The target is a CoA-binding domain-containing protein: MADMETIQNLIDKALDECTIAIVGLSPRIDRPSNEVARYLREVGYRIIPVNPLEKEILGERSYSALEEIAEPIGVVNIFKRPGEVEPVVKSAILIGAKYVWMQEGIVNDGAAEIAVSEGLIAIMDRCIKKEHEARAYRLKSGI

The starting antibody Fv, numbered sequentially along each chain, is: VH: QITLKESGPTLVKPTQTLTLTCTFSGFRISETSANASWIRQPPGKALEWLASIQAFDMKKYNPSLKSRLTVTKDTSKNQVVLTMTNMDPVDTATYYCARKPGRYFAYWGQGTLVTVSS VL: DIQMTQSPSSLSTSVGDRVTITCRASQDIGNFFAWYQQKPGKAPKLLIYDADDLVSGVASRFSGSGSGTDFTFTISSLQPEDVATYFCQQNVFGLYTFGQGTKLEIK

Co-folded model of the target and the binder:
Amino acid sequence: MADMETIQNLIDKALDECTIAIVGLSPRIDRPSNEVARYLREVGYRIIPVNPLEKEILGERSYSALEEIAEPIGVVNIFKRPGEVEPVVKSAILIGAKYVWMQEGIVNDGAAEIAVSEGLIAIMDRCIKKEHEARAYRLKSGI
Amino acid sequence: QITLKESGPTLVKPTQTLTLTCTFSGFRISETSANASWIRQPPGKALEWLASIQAFDMKKYNPSLKSRLTVTKDTSKNQVVLTMTNMDPVDTATYYCARKPGRYFAYWGQGTLVTVSS
Amino acid sequence: DIQMTQSPSSLSTSVGDRVTITCRASQDIGNFFAWYQQKPGKAPKLLIYDADDLVSGVASRFSGSGSGTDFTFTISSLQPEDVATYFCQQNVFGLYTFGQGTKLEIK
């Protein structure tokens, strides 16, 4: 079965995507979501904020829902309380995203199971910035 | 082994409603695991996606045909049903059901030819 | 609605030749793109997903490339069993559009 890959291999494939929608991105520079978004943009990702309370974050239009985004989304990165994750996963399935990525401290096994049953890859309780940094270090170490 | 089988009429008259059923084997559809799609192919022509039904009864339809299409599921029978109204001879095609465990149609039924003529 | 335009519509060539088929999307679809093979009287078979990822068990002579709007399918050395119609497909926004197909024959 092609799904025998390790979690690390799945994370590495997710990091190869180009466009990341960040659900729950805060405009406050001192928040983890803002720090992660700044890092991802700095290292070359296309970042799309999803926050219904804001018109713009980090110079990018902010959308009130994933369904409003008119471009392909590889990764849906989630900064929401665990109880708020399932609606985001439903939206990610509907728009045909490849990955749902719950940030550090965010776990929802039921939502992850739904995502996987619809063919998405679910990553939980991992910081995408930290994983990107770790991968970059491994690639520099090469061999 | 997952298999899909289409069933329904092979001949319908213009203006009639087509009802096709896709029966799954080796996989149980449920509220949270029901990714199934209908795709048709007129003889010698391109594939055309019609409709999909996903988890939580989420449904998507080809926008050009949406007013004529309904897709539903029956988990007790392990089936997905397509209804297409107001059939016309241009709707003559092989109708496939398919399953995409991700975003690509990896499992296909054998297809059923539906001819629309008076 | 995203249009997928395939070229050529048909192709006749010899065993051992390199085959190239192209597909163009009407807008940027990233790599949300696949190639299918369909033999007469059969359902399509997925060969390549995400533009360049070969399905497990598919012969290594098949490959795909491209991103954005322009995609290429290649058979490095045509075999008799490769006679089929080949289709491209996009899946952006959970909607699916197929190319019109390329019928491949051996001279």
């Amino acid at each position: 079965m092609a799904d025998m890959e390790t979690i690390q291999n799945l994370i590495d494939k997710a990091l190869d995507e180009c466009t990341i929608a960040i659900v729950g991105l805060s405009p406050r520079i001192d928040r983890p979501s803002n720090e992660v978004a700044r890092y991802l943009r700095e290292v070359g990702y296309r970042i799309i904020p999803v926050n219904p309370l804001e018109k713009e974050i980090l110079g990018e239009r902010s959308y009130s829902a994933l369904e409003e985004i008119a471009e392909p989304i590889g990764v849906v990165n989630i900064f929401k309380r665990p109880g708020e994750v399932e609606p985001v996963v439903k939206s990610a399935i509907l728009i045909g995203a490849k990955y749902v990525w719950m940030q550090e401290g965010i776990v929802n096994d039921g939502a992850a199971e739904i995502a996987v049953s619809e063919g998405l890859i679910a990553i939980m309780d991992r910081c995408i910035k930290k994983e990107h940094e770790a991968r970059a270090y491994r690639l520099k170490s090469g061999i | 082994q997952i298999t899909l089988k289409e069933s329904g009429p092979t001949l319908v008259k213009p203006t009639q409603t087509l009802t096709l059923t896709c029966t799954f084997s080796g996989f149980r559809i449920s509220e949270t695991s029901a990714n199934a799609s209908w795709i048709r192919q007129p003889p010698g022509k391109a594939l055309e996606w019609l409709a999909s039904i996903q988890a939580f009864d989420m449904k998507k339809y080809n926008p050009s045909l949406k007013s004529r299409l309904t897709v539903t599921k029956d988990t007790s029978k392990n089936q997905v049903v397509l209804t297409m109204t107001n059939m016309d001879p241009v709707d003559t095609a092989t109708y496939y059901c398919a399953r995409k465990p991700g975003r690509y149609f990896a499992y296909w039924g054998q297809g059923t030819l539906v001819t629309v003529s008076s | 609605d995203i249009q997928m335009t395939q070229s050529p519509s048909s192709l006749s060539t010899s065993v051992g030749d390199r085959v190239t088929i192209t597909c163009r999307a009407s807008q940027d679809i990233g790599n949300f793109f696949a190639w299918y093979q369909q033999k007469p009287g059969k359902a399509p078979k997925l060969l390549i997903y995400d533009a360049d990822d070969l399905v497990s068990g598919v012969a290594s002579r098949f490959s795909g490339s491209g991103s954005g709007t322009d995609f290429t399918f290649t058979i490095s050395s045509l075999q008799p069993e490769d006679v089929a119609t080949y289709f491209c497909q996009q899946n952006v926004f959970g909607l699916y559009t197929f190319g019109q197909g390329t019928k491949l024959e051996i001279k």

All structures and effects on binding below are a prediction model's presumably reasonable guesses, not measurements.

## Variant 1: light-chain 32

Light-chain F32->M, in CDR-L1, makes predicted affinity fall sharply. The phenylalanine rests against target loop residues P72, I73 and K98, whereas with methionine the antibody cannot be placed reliably. A flexible side chain probably cannot replace the broad, rigid ring. The starting sequence remains the working design.

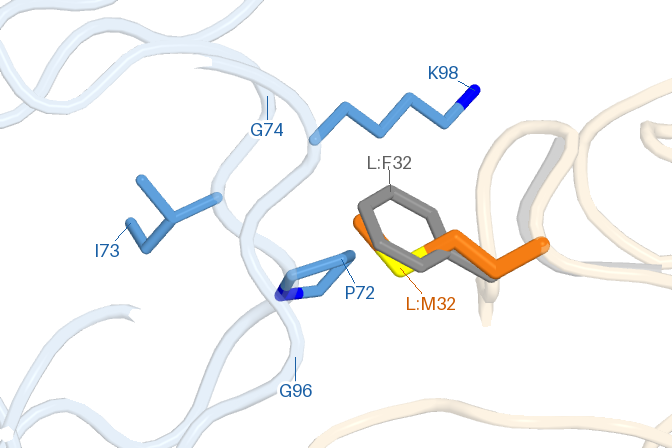
Light-chain F32->M near target P72, I73 and K98, with the old side chain gray, the new one orange and target residues blue. Dashes in these pictures mark polar contacts in a single prediction; the discussion ignores those that don't recur across predictions.

## Variant 2: heavy-chain 103

Heavy-chain R103->Q, in CDR-H3, leaves predicted affinity about the same. Arginine lies against target K98, bringing two positive charges together. Glutamine instead touches target G96 and hydrogen-bonds to the backbone of A97, while heavy-chain M58 loses contact with target K90. Gains and losses may cancel, and the change is not kept.

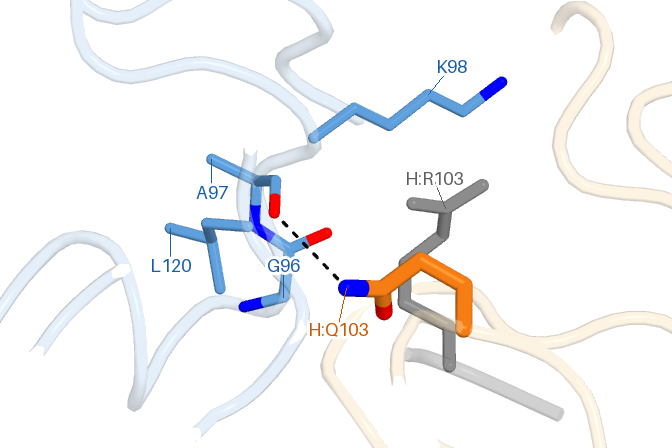
Heavy-chain R103->Q near target G96, A97, K98 and L120.

## Variant 3: heavy-chain 32 and light-chain 50

With heavy-chain T32->A and light-chain D50->I together, the modelled interaction gets much weaker. The threonine touches target I114 and bonds to S117 through its own backbone, and the aspartate forms a salt bridge with target K98. Losing that charge pair is a plausible cause, but the variant has no dependable pose and neither change is tested alone. Both are dropped.

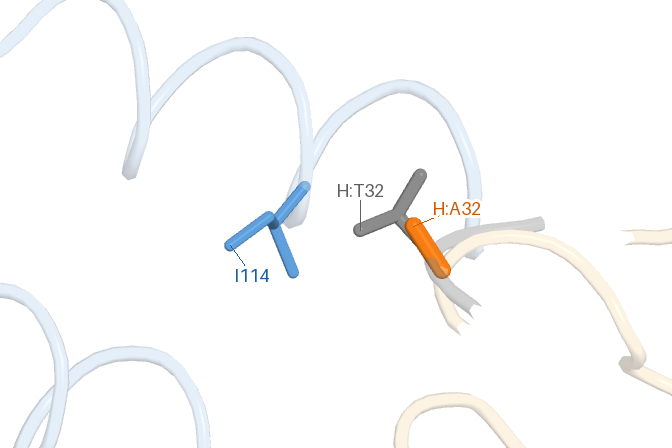
Heavy-chain T32->A beside target I114, with the variant overlaid on the earlier design's pose.

## Variant 4: heavy-chain 102 and light-chain 55

Combining heavy-chain G102->L with light-chain V55->E raises predicted affinity. Glycine only grazes target E118 and G119, while leucine reaches I121 on a target strand. Light-chain position 55 makes no lasting target contact before or after. The new hydrophobic contact is therefore the likelier explanation, although its effect is not isolated. Both changes enter the working design.

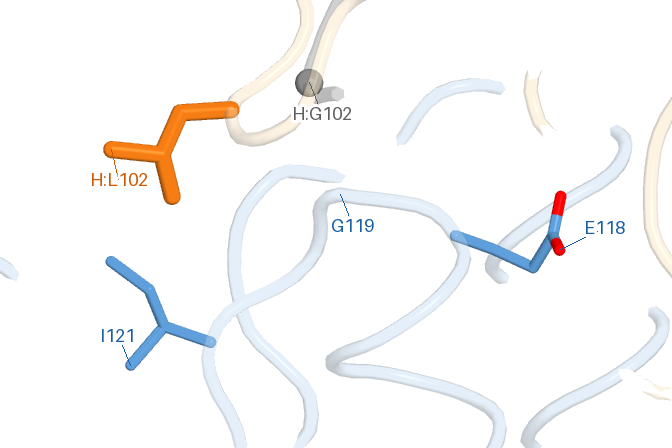
Heavy-chain G102->L near target E118, G119 and I121.

## Variant 5: heavy-chain 32

Heavy-chain T32->D, in CDR-H1, weakens the modelled interaction. Aspartate retains both the contact with target I114 and the backbone hydrogen bond to S117, so the contacts do not explain the loss. Placing a charge against a hydrophobic side chain may carry a desolvation cost. Threonine stays.

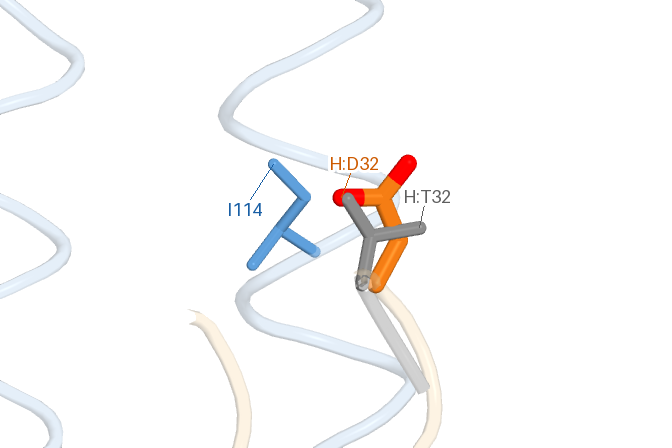
Heavy-chain T32->D beside target I114.

## Variant 6: heavy-chain 101

After heavy-chain P101->A, in CDR-H3, predicted affinity rises greatly. Proline only brushes target G119 and L120, and alanine makes no persistent contact at all. The gains appear elsewhere: heavy-chain N35 and Q54 hydrogen-bond to the backbones of target S117 and I93, respectively, and heavy-chain F56 reaches target E86. Proline restricts backbone geometry, so removing it may let the surrounding loops settle more closely. Alanine is carried forward.

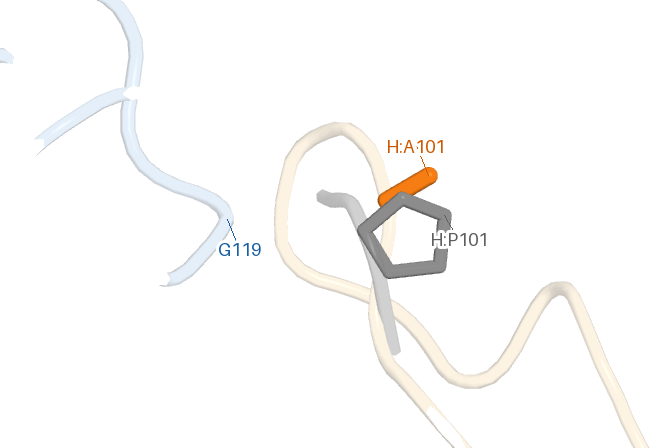
Heavy-chain P101->A near target G119.

## Variant 7: heavy-chain 33 and 103

Pairing heavy-chain S33->T and R103->K lowers predicted affinity. Lysine preserves arginine's contact with target K98 and its backbone bond to G119. Threonine presses against target I114 and S117, where serine makes little contact. However, heavy-chain T32 loses target I114, heavy-chain N35 loses its backbone bond to target E118, and light-chain F32 loses target I73. The added methyl group may displace its neighbours, though either change could be responsible. Neither is kept.

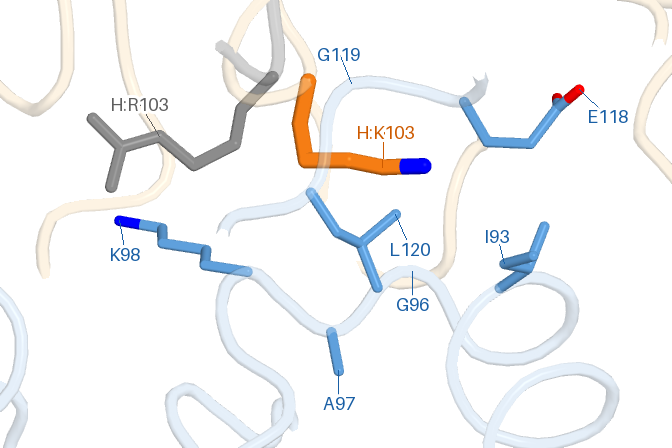
Heavy-chain R103->K among target residues including A97, K98, G119 and L120.

## Variant 8: methionine at heavy-chain 55

Heavy-chain A55->M, in CDR-H2, makes the modelled interaction far weaker. Alanine sits against target helix residue E118 and hydrogen-bonds to it through the backbone. Such a close approach probably leaves no room for methionine, with which no convincing complex emerges. The working design keeps alanine.

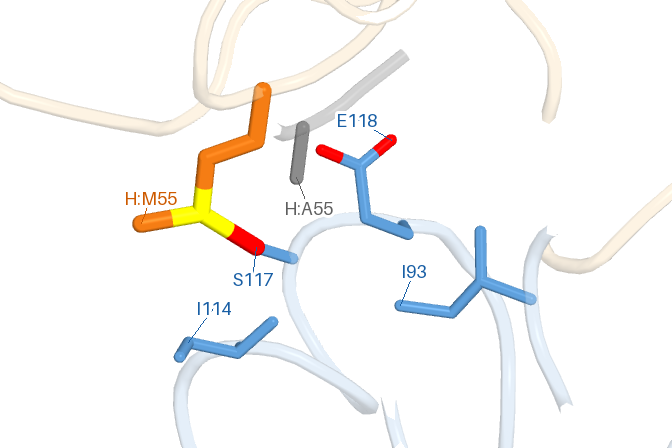
Heavy-chain A55->M near target I93, I114, S117 and E118.

## Variant 9: isoleucine at heavy-chain 55

With heavy-chain A55->I, predicted affinity also falls steeply. Alanine's close fit against target E118 again gives way to an uncertain pose. Since both a flexible and a branched hydrophobic residue fare poorly, size is the likely limit, and alanine remains.

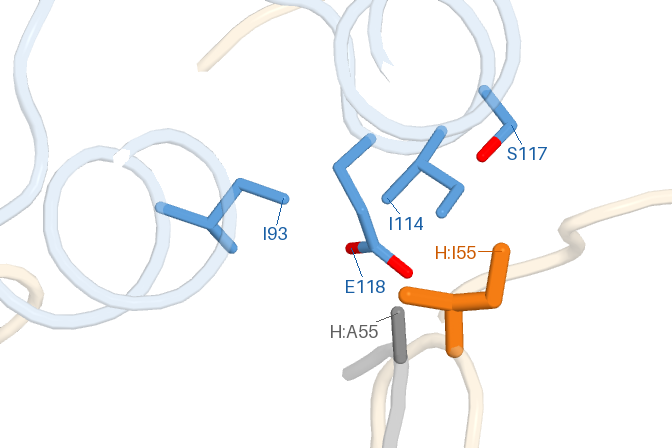
Heavy-chain A55->I near target I93, I114, S117 and E118.

## Variant 10: heavy-chain 103

Heavy-chain R103->Q, now made beside A101 and L102, strengthens the modelled interaction. Glutamine holds arginine's contact with target K98 and its backbone bond to G119, while adding a hydrogen bond to the A97 backbone and packing against L120. The same change has no clear effect in variant 2, so the altered loop may now position glutamine to add contacts without giving others up. It joins the working design.

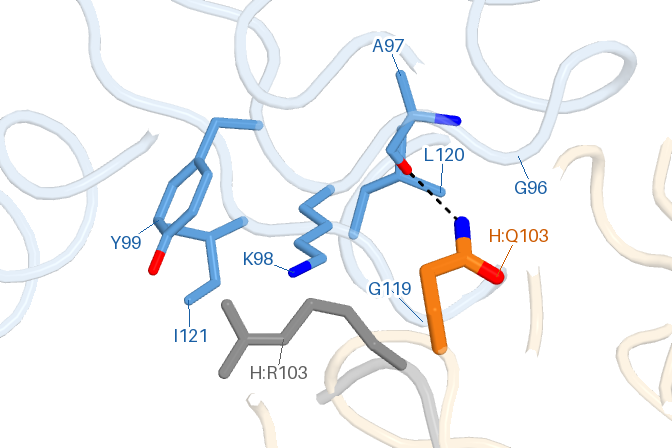
Heavy-chain R103->Q among target residues including A97, K98, G119 and L120.

## Variant 11: light-chain 31

Light-chain N31->Y, in CDR-L1, brings a large fall in predicted affinity. Asparagine hydrogen-bonds to target E17 and K98. Tyrosine still bonds to E17 and adds contacts with target C18, but gives up the bonds to K98. Light-chain F32 also loses target I73, and heavy-chain Q103 loses its backbone bond to target G119. The bulky ring seems to disturb the network around K98, so asparagine stays.

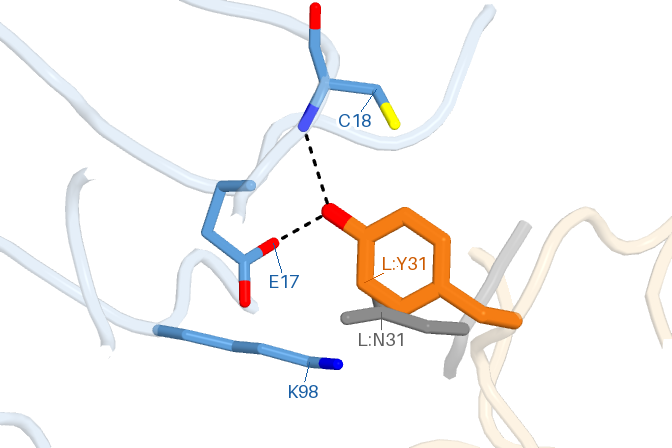
Light-chain N31->Y near target E17, C18 and K98.

## Variant 12: heavy-chain 31 and 54

When heavy-chain E31->D and Q54->N are combined, the modelled interaction gets weaker. Position 31 has no stable target contact in either form. At position 54, glutamine touches target I93 and bonds to its backbone, whereas the shorter asparagine engages target S117 and E118. Heavy-chain T32 also trades target I114 and S117 for E113. This suggests a shifted pose, perhaps from the lost reach at position 54, though the changes are not separated. Both are set aside.

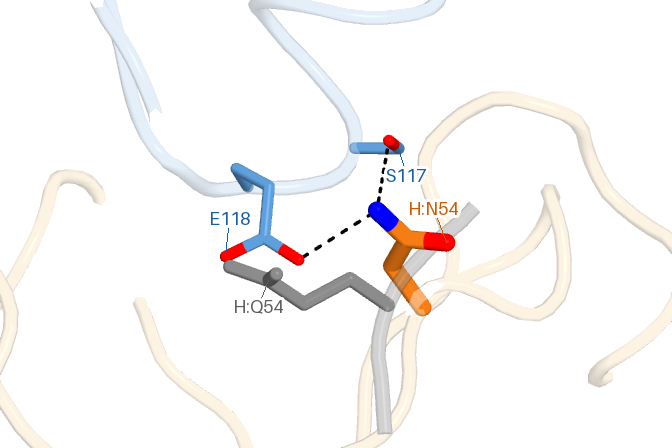
Heavy-chain Q54->N near target S117 and E118, with the old binder overlaid on the new pose.

## Variant 13: heavy-chain 103

Heavy-chain Q103->F leaves predicted affinity essentially level. Phenylalanine cannot make glutamine's side-chain hydrogen bond to target A97, but it lies across G96, A97 and K98 and keeps the backbone bond to G119. Packing apparently makes up for the polar contact. With no clear gain, glutamine remains.

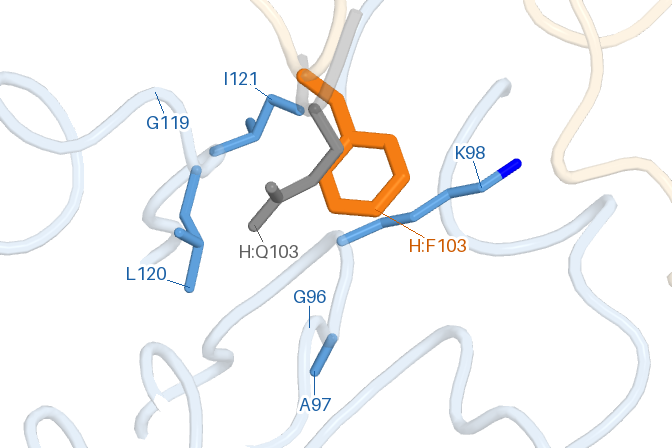
Heavy-chain Q103->F among target residues including G96, A97, K98 and G119.

## Variant 14: light-chain 32

Following light-chain F32->I, the modelled interaction gets much weaker. Of the ring's target partners, P72, I73 and K98, isoleucine retains only P72. Heavy-chain Q103 also loses its bonds to target A97 and G119, and light-chain N31 its bond to target E17. Together with variant 1, this suggests that the ring's shape supports the wider interface in a way hydrophobicity alone cannot. Phenylalanine stays.

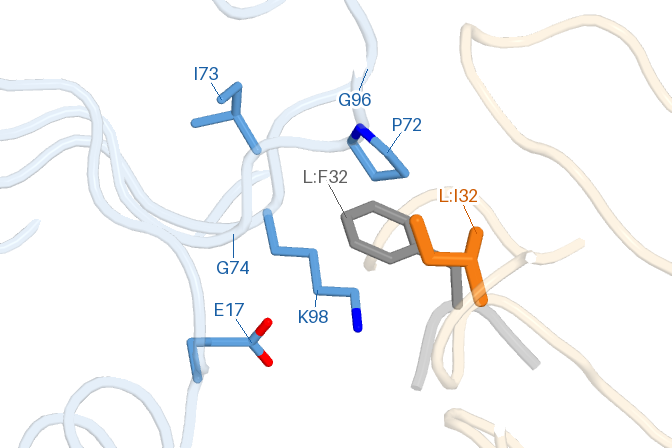
Light-chain F32->I among target residues including E17, P72, I73 and K98.

## What the predictions favor

The best design is variant 10, with predicted affinity far above that of the start. It carries heavy-chain P101->A, G102->L and R103->Q, plus light-chain V55->E: VH: QITLKESGPTLVKPTQTLTLTCTFSGFRISETSANASWIRQPPGKALEWLASIQAFDMKKYNPSLKSRLTVTKDTSKNQVVLTMTNMDPVDTATYYCARKALQYFAYWGQGTLVTVSS VL: DIQMTQSPSSLSTSVGDRVTITCRASQDIGNFFAWYQQKPGKAPKLLIYDADDLESGVASRFSGSGSGTDFTFTISSLQPEDVATYFCQQNVFGLYTFGQGTKLEIK

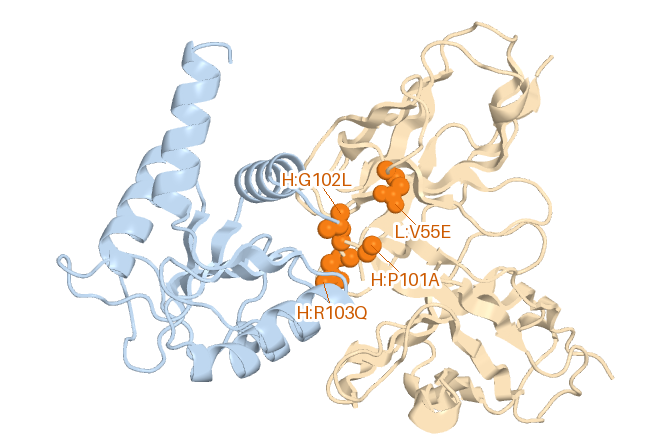
The final complex, with the target pale blue, the binder pale orange and side chains that differ from the start as orange spheres.

Around target P72 and K98, the predictions favor an aromatic ring at light-chain 32 and a compact hydrogen-bonding residue at light-chain 31. They probably also favor the salt-bridging aspartate at light-chain 50. Against the target helices, they favor threonine over aspartate at heavy-chain 32, a small residue at heavy-chain 55 and, less certainly, glutamine's reach at heavy-chain 54. Heavy-chain F56, M58 and K60 and light-chain V92 and F93 supply further packing, though no variant tests them.

In heavy-chain CDR-H3, the modelled preference is for alanine over proline at 101 and probably for a hydrophobic residue at 102 that reaches target I121. In that setting, glutamine or phenylalanine suits position 103. The predictions argue against bulk at heavy-chain 55 or light-chain 31, against removing the ring at light-chain 32, and against gaining a local contact at the expense of the surrounding hydrogen bonds.